The starting design was a 122-residue nanobody with no settled position on its target, an integrase catalytic region domain protein from Enterobacteriaceae. All structures and changes in binding described here were computed, not measured.

The target sequence: MIKETVTMSHKELHRLQIIQESINRHITQEQAAARIGISIRQVKRLVQRYRNEGPSGLVSHRRVR

The starting nanobody: QVQLQESGGGLVQPGGSLRLSCAASGFTVGDYDMSWVRQAPGEGREWVSYIDGESGITYYARSVKGRFTIARDNVKNTLYLLMDSLKSDDTAVYYCARIEVNPTLGTLDIHWGQGTQVTVSS

Residues are numbered sequentially along each chain, not by an antibody scheme. Each step was compared with the parent sequence, meaning the best design up to that point, and every swap was in the binder.

The first step was D109L, in CDR3, the third binding loop. With the starting design unplaced, D109 had no known partner. D109L is worth a look, because it impaired predicted binding. The variant could not be placed reliably either, so no contacts explained the result, and D109 stayed.

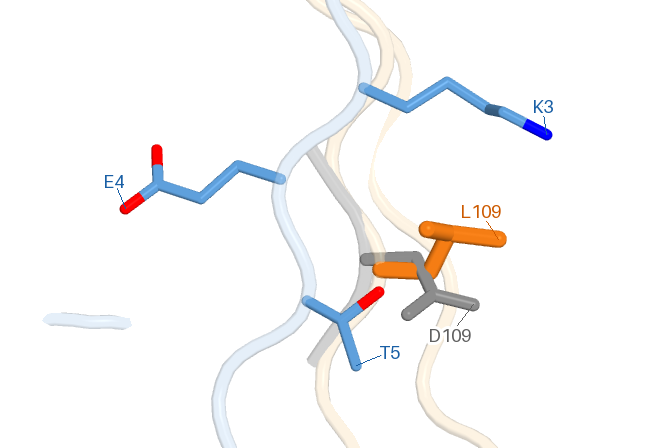
D109L beside target K3, E4 and T5, with the old side chain in gray, the new one in orange and target residues in blue. Only one of the repeated predictions is pictured each time, with dashes for its possible hydrogen bonds; the text counts only contacts that most of the models share.

I99Q+P103Y changed two other CDR3 residues, also without known partners. The short version: likely better binding, and this became the parent sequence. The nanobody now took a definite position. Q99 hydrogen-bonded to the backbone of target E53 and S56, while Y103 lay against target L13 and Q17 and hydrogen-bonded to Q20 on the same helix. New polar groups, or release from proline's rigidity, may have helped the loop settle, but neither swap was tested alone.

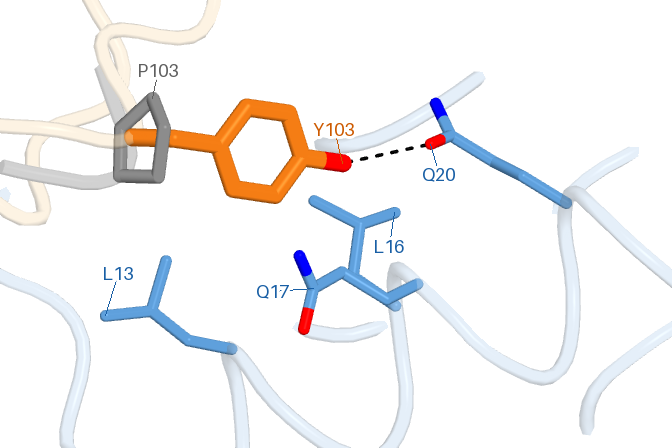
P103Y with target L13, L16, Q17 and Q20.

V101F enlarged a CDR3 valine that nestled against target L16 and P55. The verdict on V101F was greatly reduced predicted binding, and valine was kept. No dependable arrangement of the complex remained. Both side chains are hydrophobic, so the likely problem was shape: a phenyl ring may not fit where the compact valine did.

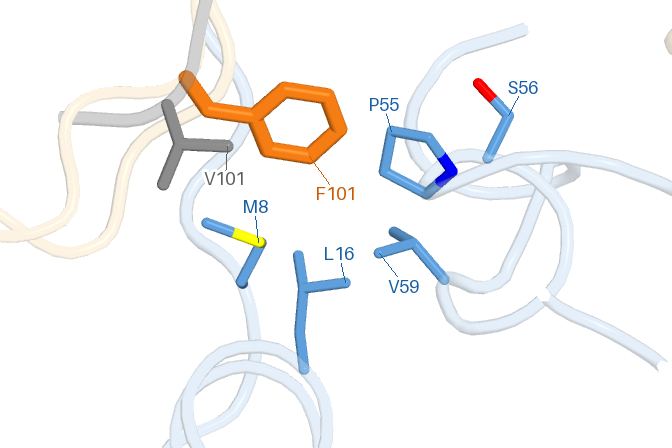
V101F among target M8, L16, P55, S56 and V59.

T107S+D109R+I110V altered the stretch of CDR3 running along the target's N-terminal strand. T107 rested on target T5, D109 made a salt bridge with target K3 and a hydrogen bond to T5, and I110 paired its backbone with target E4. This trio is worth a look, because it weakened modelled binding, and it was dropped. The binder lost its defined position. Putting a positive arginine beside target K3 was a plausible cause, although the two smaller swaps could have contributed.

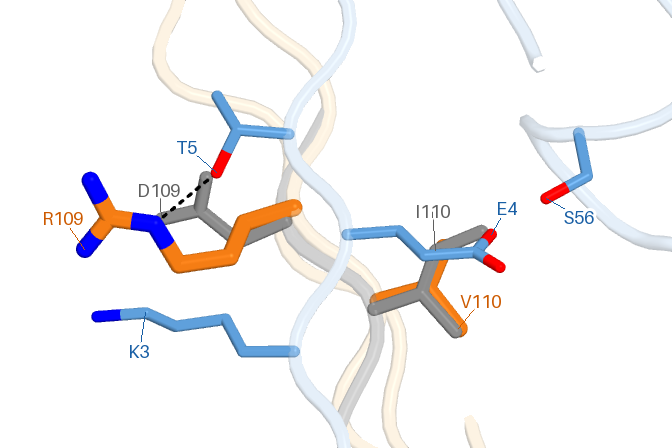
D109R and I110V near target K3, E4, T5 and S56.

In S35T+Y59K, the CDR1 serine had only grazed target E53, while the CDR2 tyrosine lay against target R51. The short version: likely much worse binding, so the parent sequence stood. New contacts could not be assigned. An aromatic ring makes a good surface for arginine, whereas lysine brings a like charge, which may explain the loss without clearing S35T.

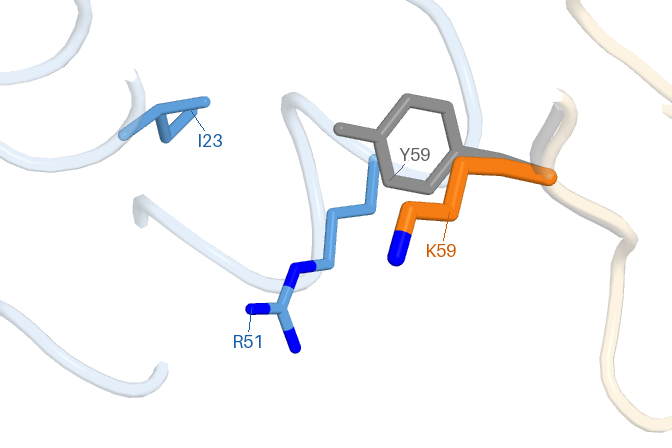
Y59K, laid onto the earlier design's pose, with target I23 and R51.

Q99T+L108R+H111Y returned to CDR3. Q99 had bonded to the backbone of target E53 and S56, and H111 leaned on target M1 and K3. L108 paired its backbone with target V6 and packed against P55 and S56. The verdict was sharply reduced binding in the prediction, and none was kept. The complex had no clear geometry. Forcing a charge into leucine's snug site seemed a likely cost, though all three swaps disturbed contacting residues.

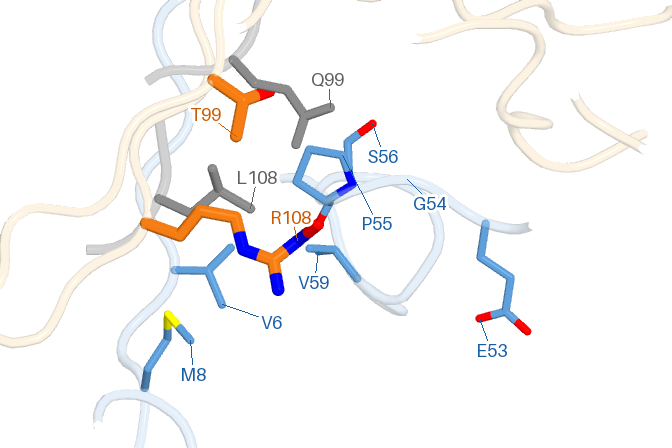
L108R and Q99T with target V6, M8, E53, G54, P55, S56 and V59.

Y50E+Y59F replaced two CDR2 tyrosines, the first resting on target E53 and G54 and the second on target R51. The pair is worth a look, because it severely impaired computed binding. It gave no reliable placement and was discarded. Y59F removed only a hydroxyl, whereas Y50E removed a ring and put a negative charge near target E53, making it the stronger suspect.

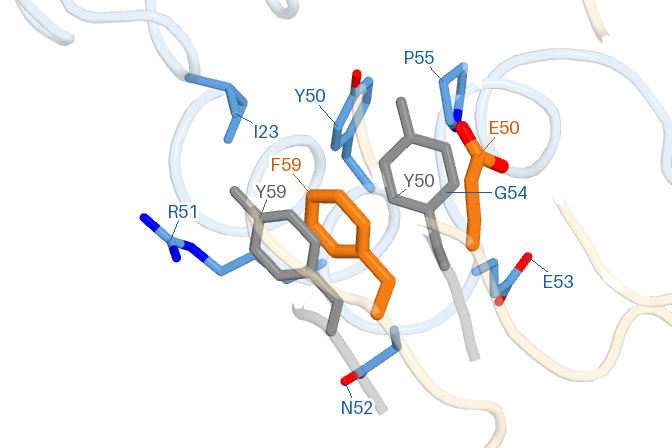
Y50E and Y59F facing target I23 and the target segment from Y50 to P55.

Y103Q+G106A changed the tyrosine touching target L13, Q17 and Q20, along with a CDR3 glycine whose backbone bonded to that of target M8. The short version: likely little or no change in binding, and the parent sequence was retained. Q103 only brushed target L13 and Q17, while A106 preserved the backbone bond. Either the tyrosine's contacts mattered less than they appeared to, or alanine made up for their loss.

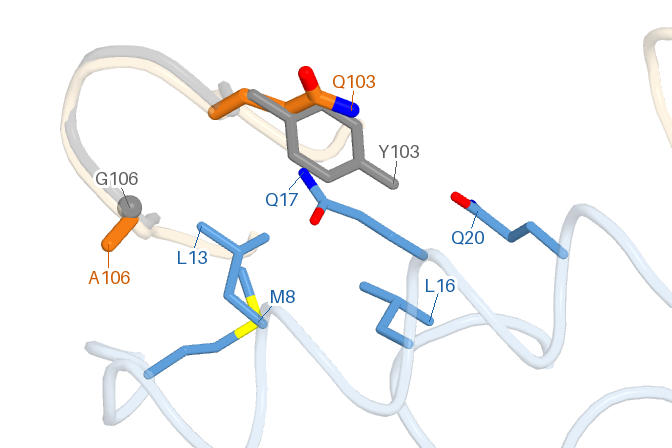
G106A and Y103Q with target M8, L13, L16, Q17 and Q20.

Y50H+Q99N+I110L involved the ring on target E53 and G54, the amide bonded to target E53 and S56, and the backbone partner of target E4. The verdict was reduced predicted binding, and the swaps were left behind. The binder's position became uncertain. Although each swap looked conservative, histidine covers less surface, asparagine has a shorter reach, and leucine favors strands less than isoleucine. Any of these might have mattered.

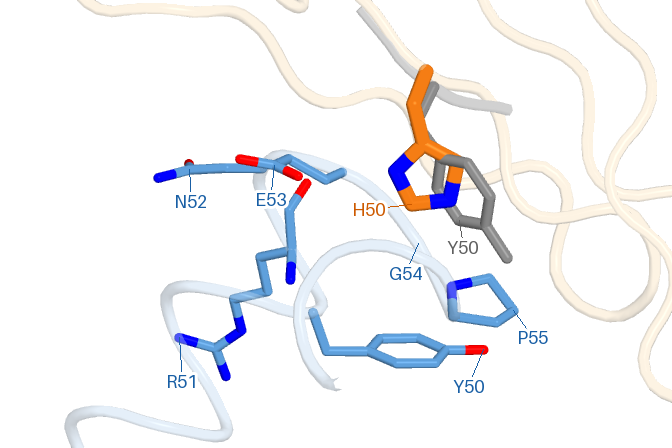
Binder swap Y50H beside the target segment from Y50 to P55.

Q99L+Y103P+L108Q replaced that same bonding amide, the tyrosine on target L13, Q17 and Q20, and the leucine between target V6, P55 and S56. This set is worth a look, because it greatly weakened expected binding. It yielded no trustworthy contacts and was not kept. Leucine's side chain cannot hydrogen-bond, proline restricts the loop, and glutamine adds polarity to a packing site, so there were several possible causes.

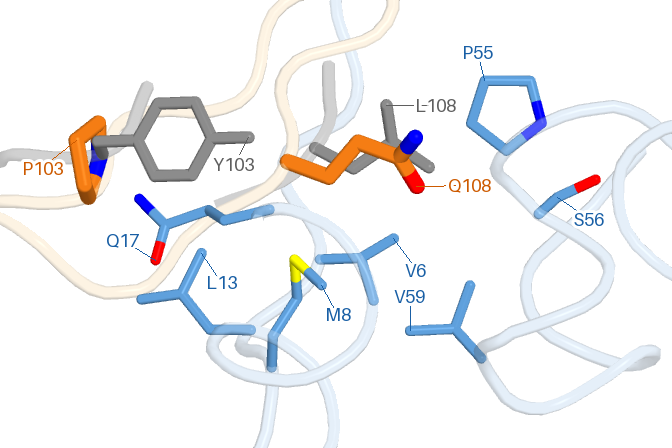
L108Q and Y103P with target V6, M8, L13, Q17, P55, S56 and V59.

Q99M+L108R again changed the glutamine bonded to target E53 and S56 and the leucine against target P55 and S56. The short version: likely far worse binding, leaving the parent sequence in place. Again the nanobody had no defined seat. Methionine roughly matches glutamine's length but lacks its amide, and arginine is costly to bury. L108 had only been changed together with Q99, so their effects could not be separated.

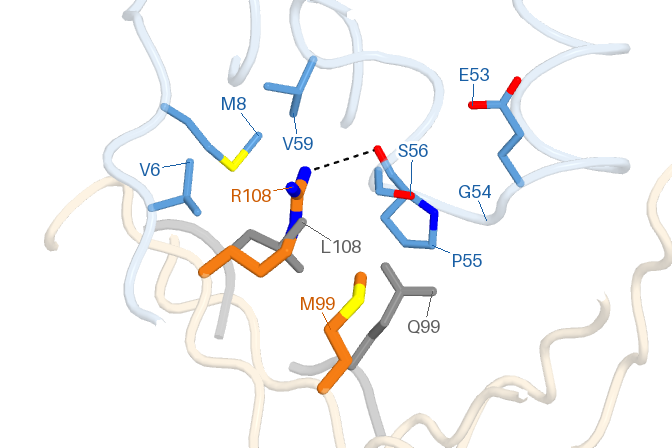
L108R and Q99M with target V6, M8, E53, G54, P55, S56 and V59.

Y50W enlarged the binder ring that rested on target E53 and G54. The verdict on Y50W was improved predicted binding, and it entered the parent sequence. W50 kept those partners, spread onto the target's own Y50 and R51, and hydrogen-bonded to the R51 backbone. The broader ring and its NH donor apparently outweighed two losses elsewhere: binder W47's hydrogen bond to target E53, and binder Y103's contact with target Q17.

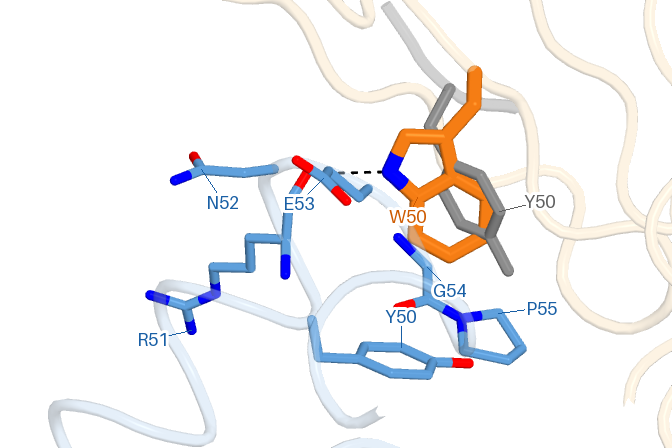
Binder swap Y50W with target Y50, R51, N52, E53, G54 and P55.

G106F put a large side chain where glycine had offered only a backbone bond to target M8. G106F is worth a look, because it improved modelled binding, and it was carried forward. F106 kept the bond and laid its ring against target H10 and L13, probably covering surface that glycine had left unused. Binder Y103 also regained target Q17, and binder L108 reached target V59.

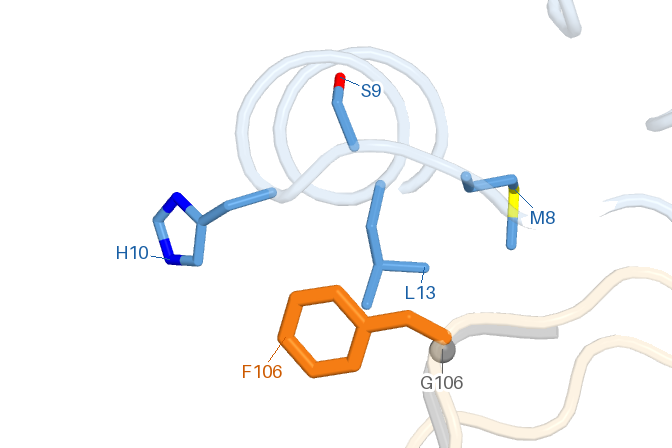
G106F beside target M8, S9, H10 and L13.

D52N+G53K+T107V spanned two loops. In CDR2, D52 skimmed target Y50 and G53 had no consistent partner, while in CDR3, T107 sat on target T5. The short version: likely better binding, and all three joined the parent sequence. N52 hydrogen-bonded to target N24, V107 stayed on T5, and K53 made no lasting contact. The unchanged binder E54 now packed against target N24 and hydrogen-bonded to both N24 and H26. This polar network may have supplied the gain, though no single swap could be credited.

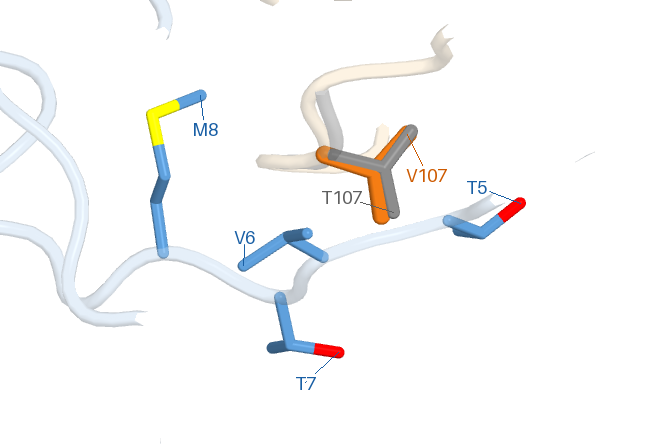
T107V along target T5, V6, T7 and M8.

V29L+S55T+L105R made one swap in each binding loop. S55 lightly touched target N24, and the other two residues had no regular contact. The verdict was improved computed binding, and the trio was adopted. T55 rested more fully on target N24, R105 just reached target T5, and L29 remained without a partner. Threonine's extra methyl group may have helped, but these modest contacts explained the result only in part.

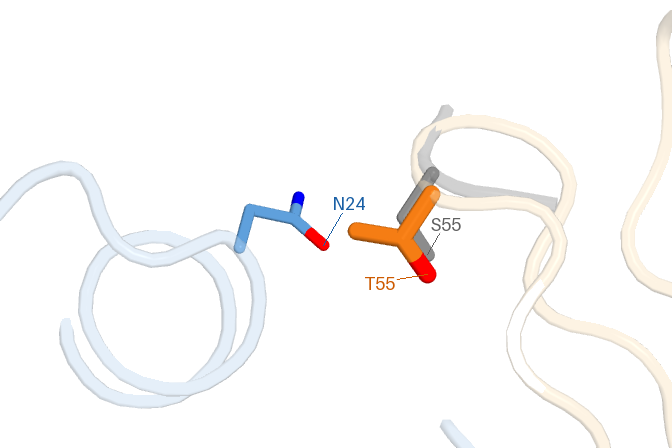
S55T next to target N24.

E54N+Q99Y+Y103Q replaced three hydrogen-bonding residues: E54 at target N24 and H26, Q99 at target E53 and S56, and Y103 at target Q20. The combination is worth a look, because it badly impaired predicted binding, and it was rejected. N54 lost steady contact, Y99 lay on target P55 without the former bonds, and Q103 kept only target L13. Binder V101 also lost target P55. Since Y103Q had been tolerated alongside G106A, suspicion fell mainly on the other two swaps.

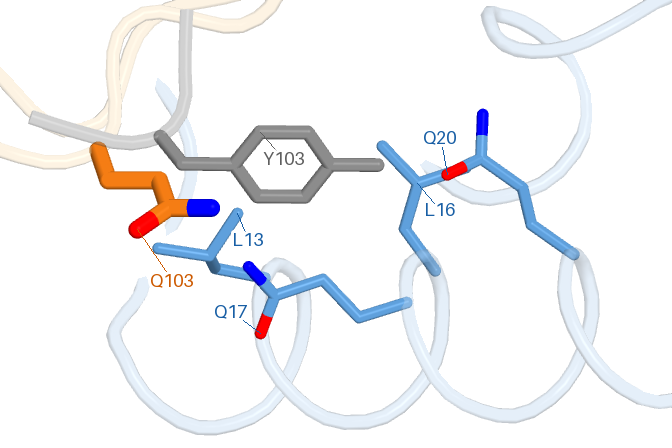
Y103Q with target L13, L16, Q17 and Q20.

The best design therefore carried V29L+Y50W+D52N+G53K+S55T+I99Q+P103Y+L105R+G106F+T107V. It was predicted to bind far better than the start, with a confidently modelled interface.

Its sequence: QVQLQESGGGLVQPGGSLRLSCAASGFTLGDYDMSWVRQAPGEGREWVSWINKETGITYYARSVKGRFTIARDNVKNTLYLLMDSLKSDDTAVYYCARQEVNYTRFVLDIHWGQGTQVTVSS

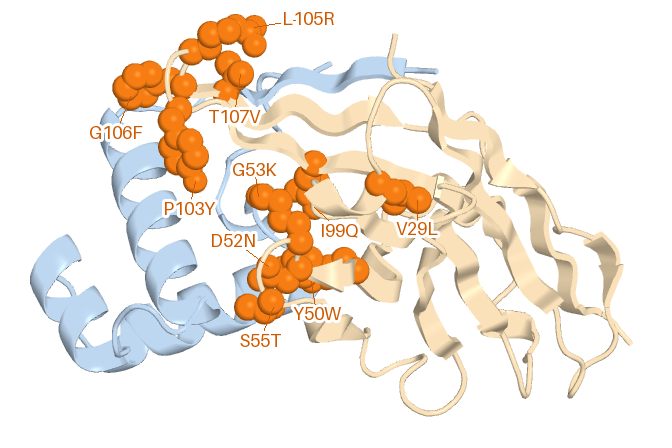
The whole final complex, with the target in pale blue, the binder in pale orange and side chains that differ from the start as orange spheres.

The predictions favored a binder that paired with the target's N-terminal strand and its flanking residue. Binder F106, L108, I110 and W112 made backbone bonds to target M8, V6, E4 and I2, respectively. Alongside them, binder V107, D109 and H111 covered target T5, K3 and M1, and framework R45 formed a salt bridge with target E4.

Against the helices, they favored large aromatics at binder positions 50 and 106, the two gains traced to single swaps, but a compact hydrophobic residue at 101. Evidence from grouped swaps also supported leucine at 108, tyrosine at 59 and glutamine at 99, whose amide reached the target backbone. Polar N52, E54 and T55 suited the patch around target N24 and H26, while the need for tyrosine at 103 was less certain.

The predictions argued against a bulky ring at 101 and, less directly, against replacing Q99 or making 108 polar or charged. They also disfavored designs that brought like charges together: a positive residue at 109 or 59, facing target K3 or R51, or a negative one at 50, beside target E53.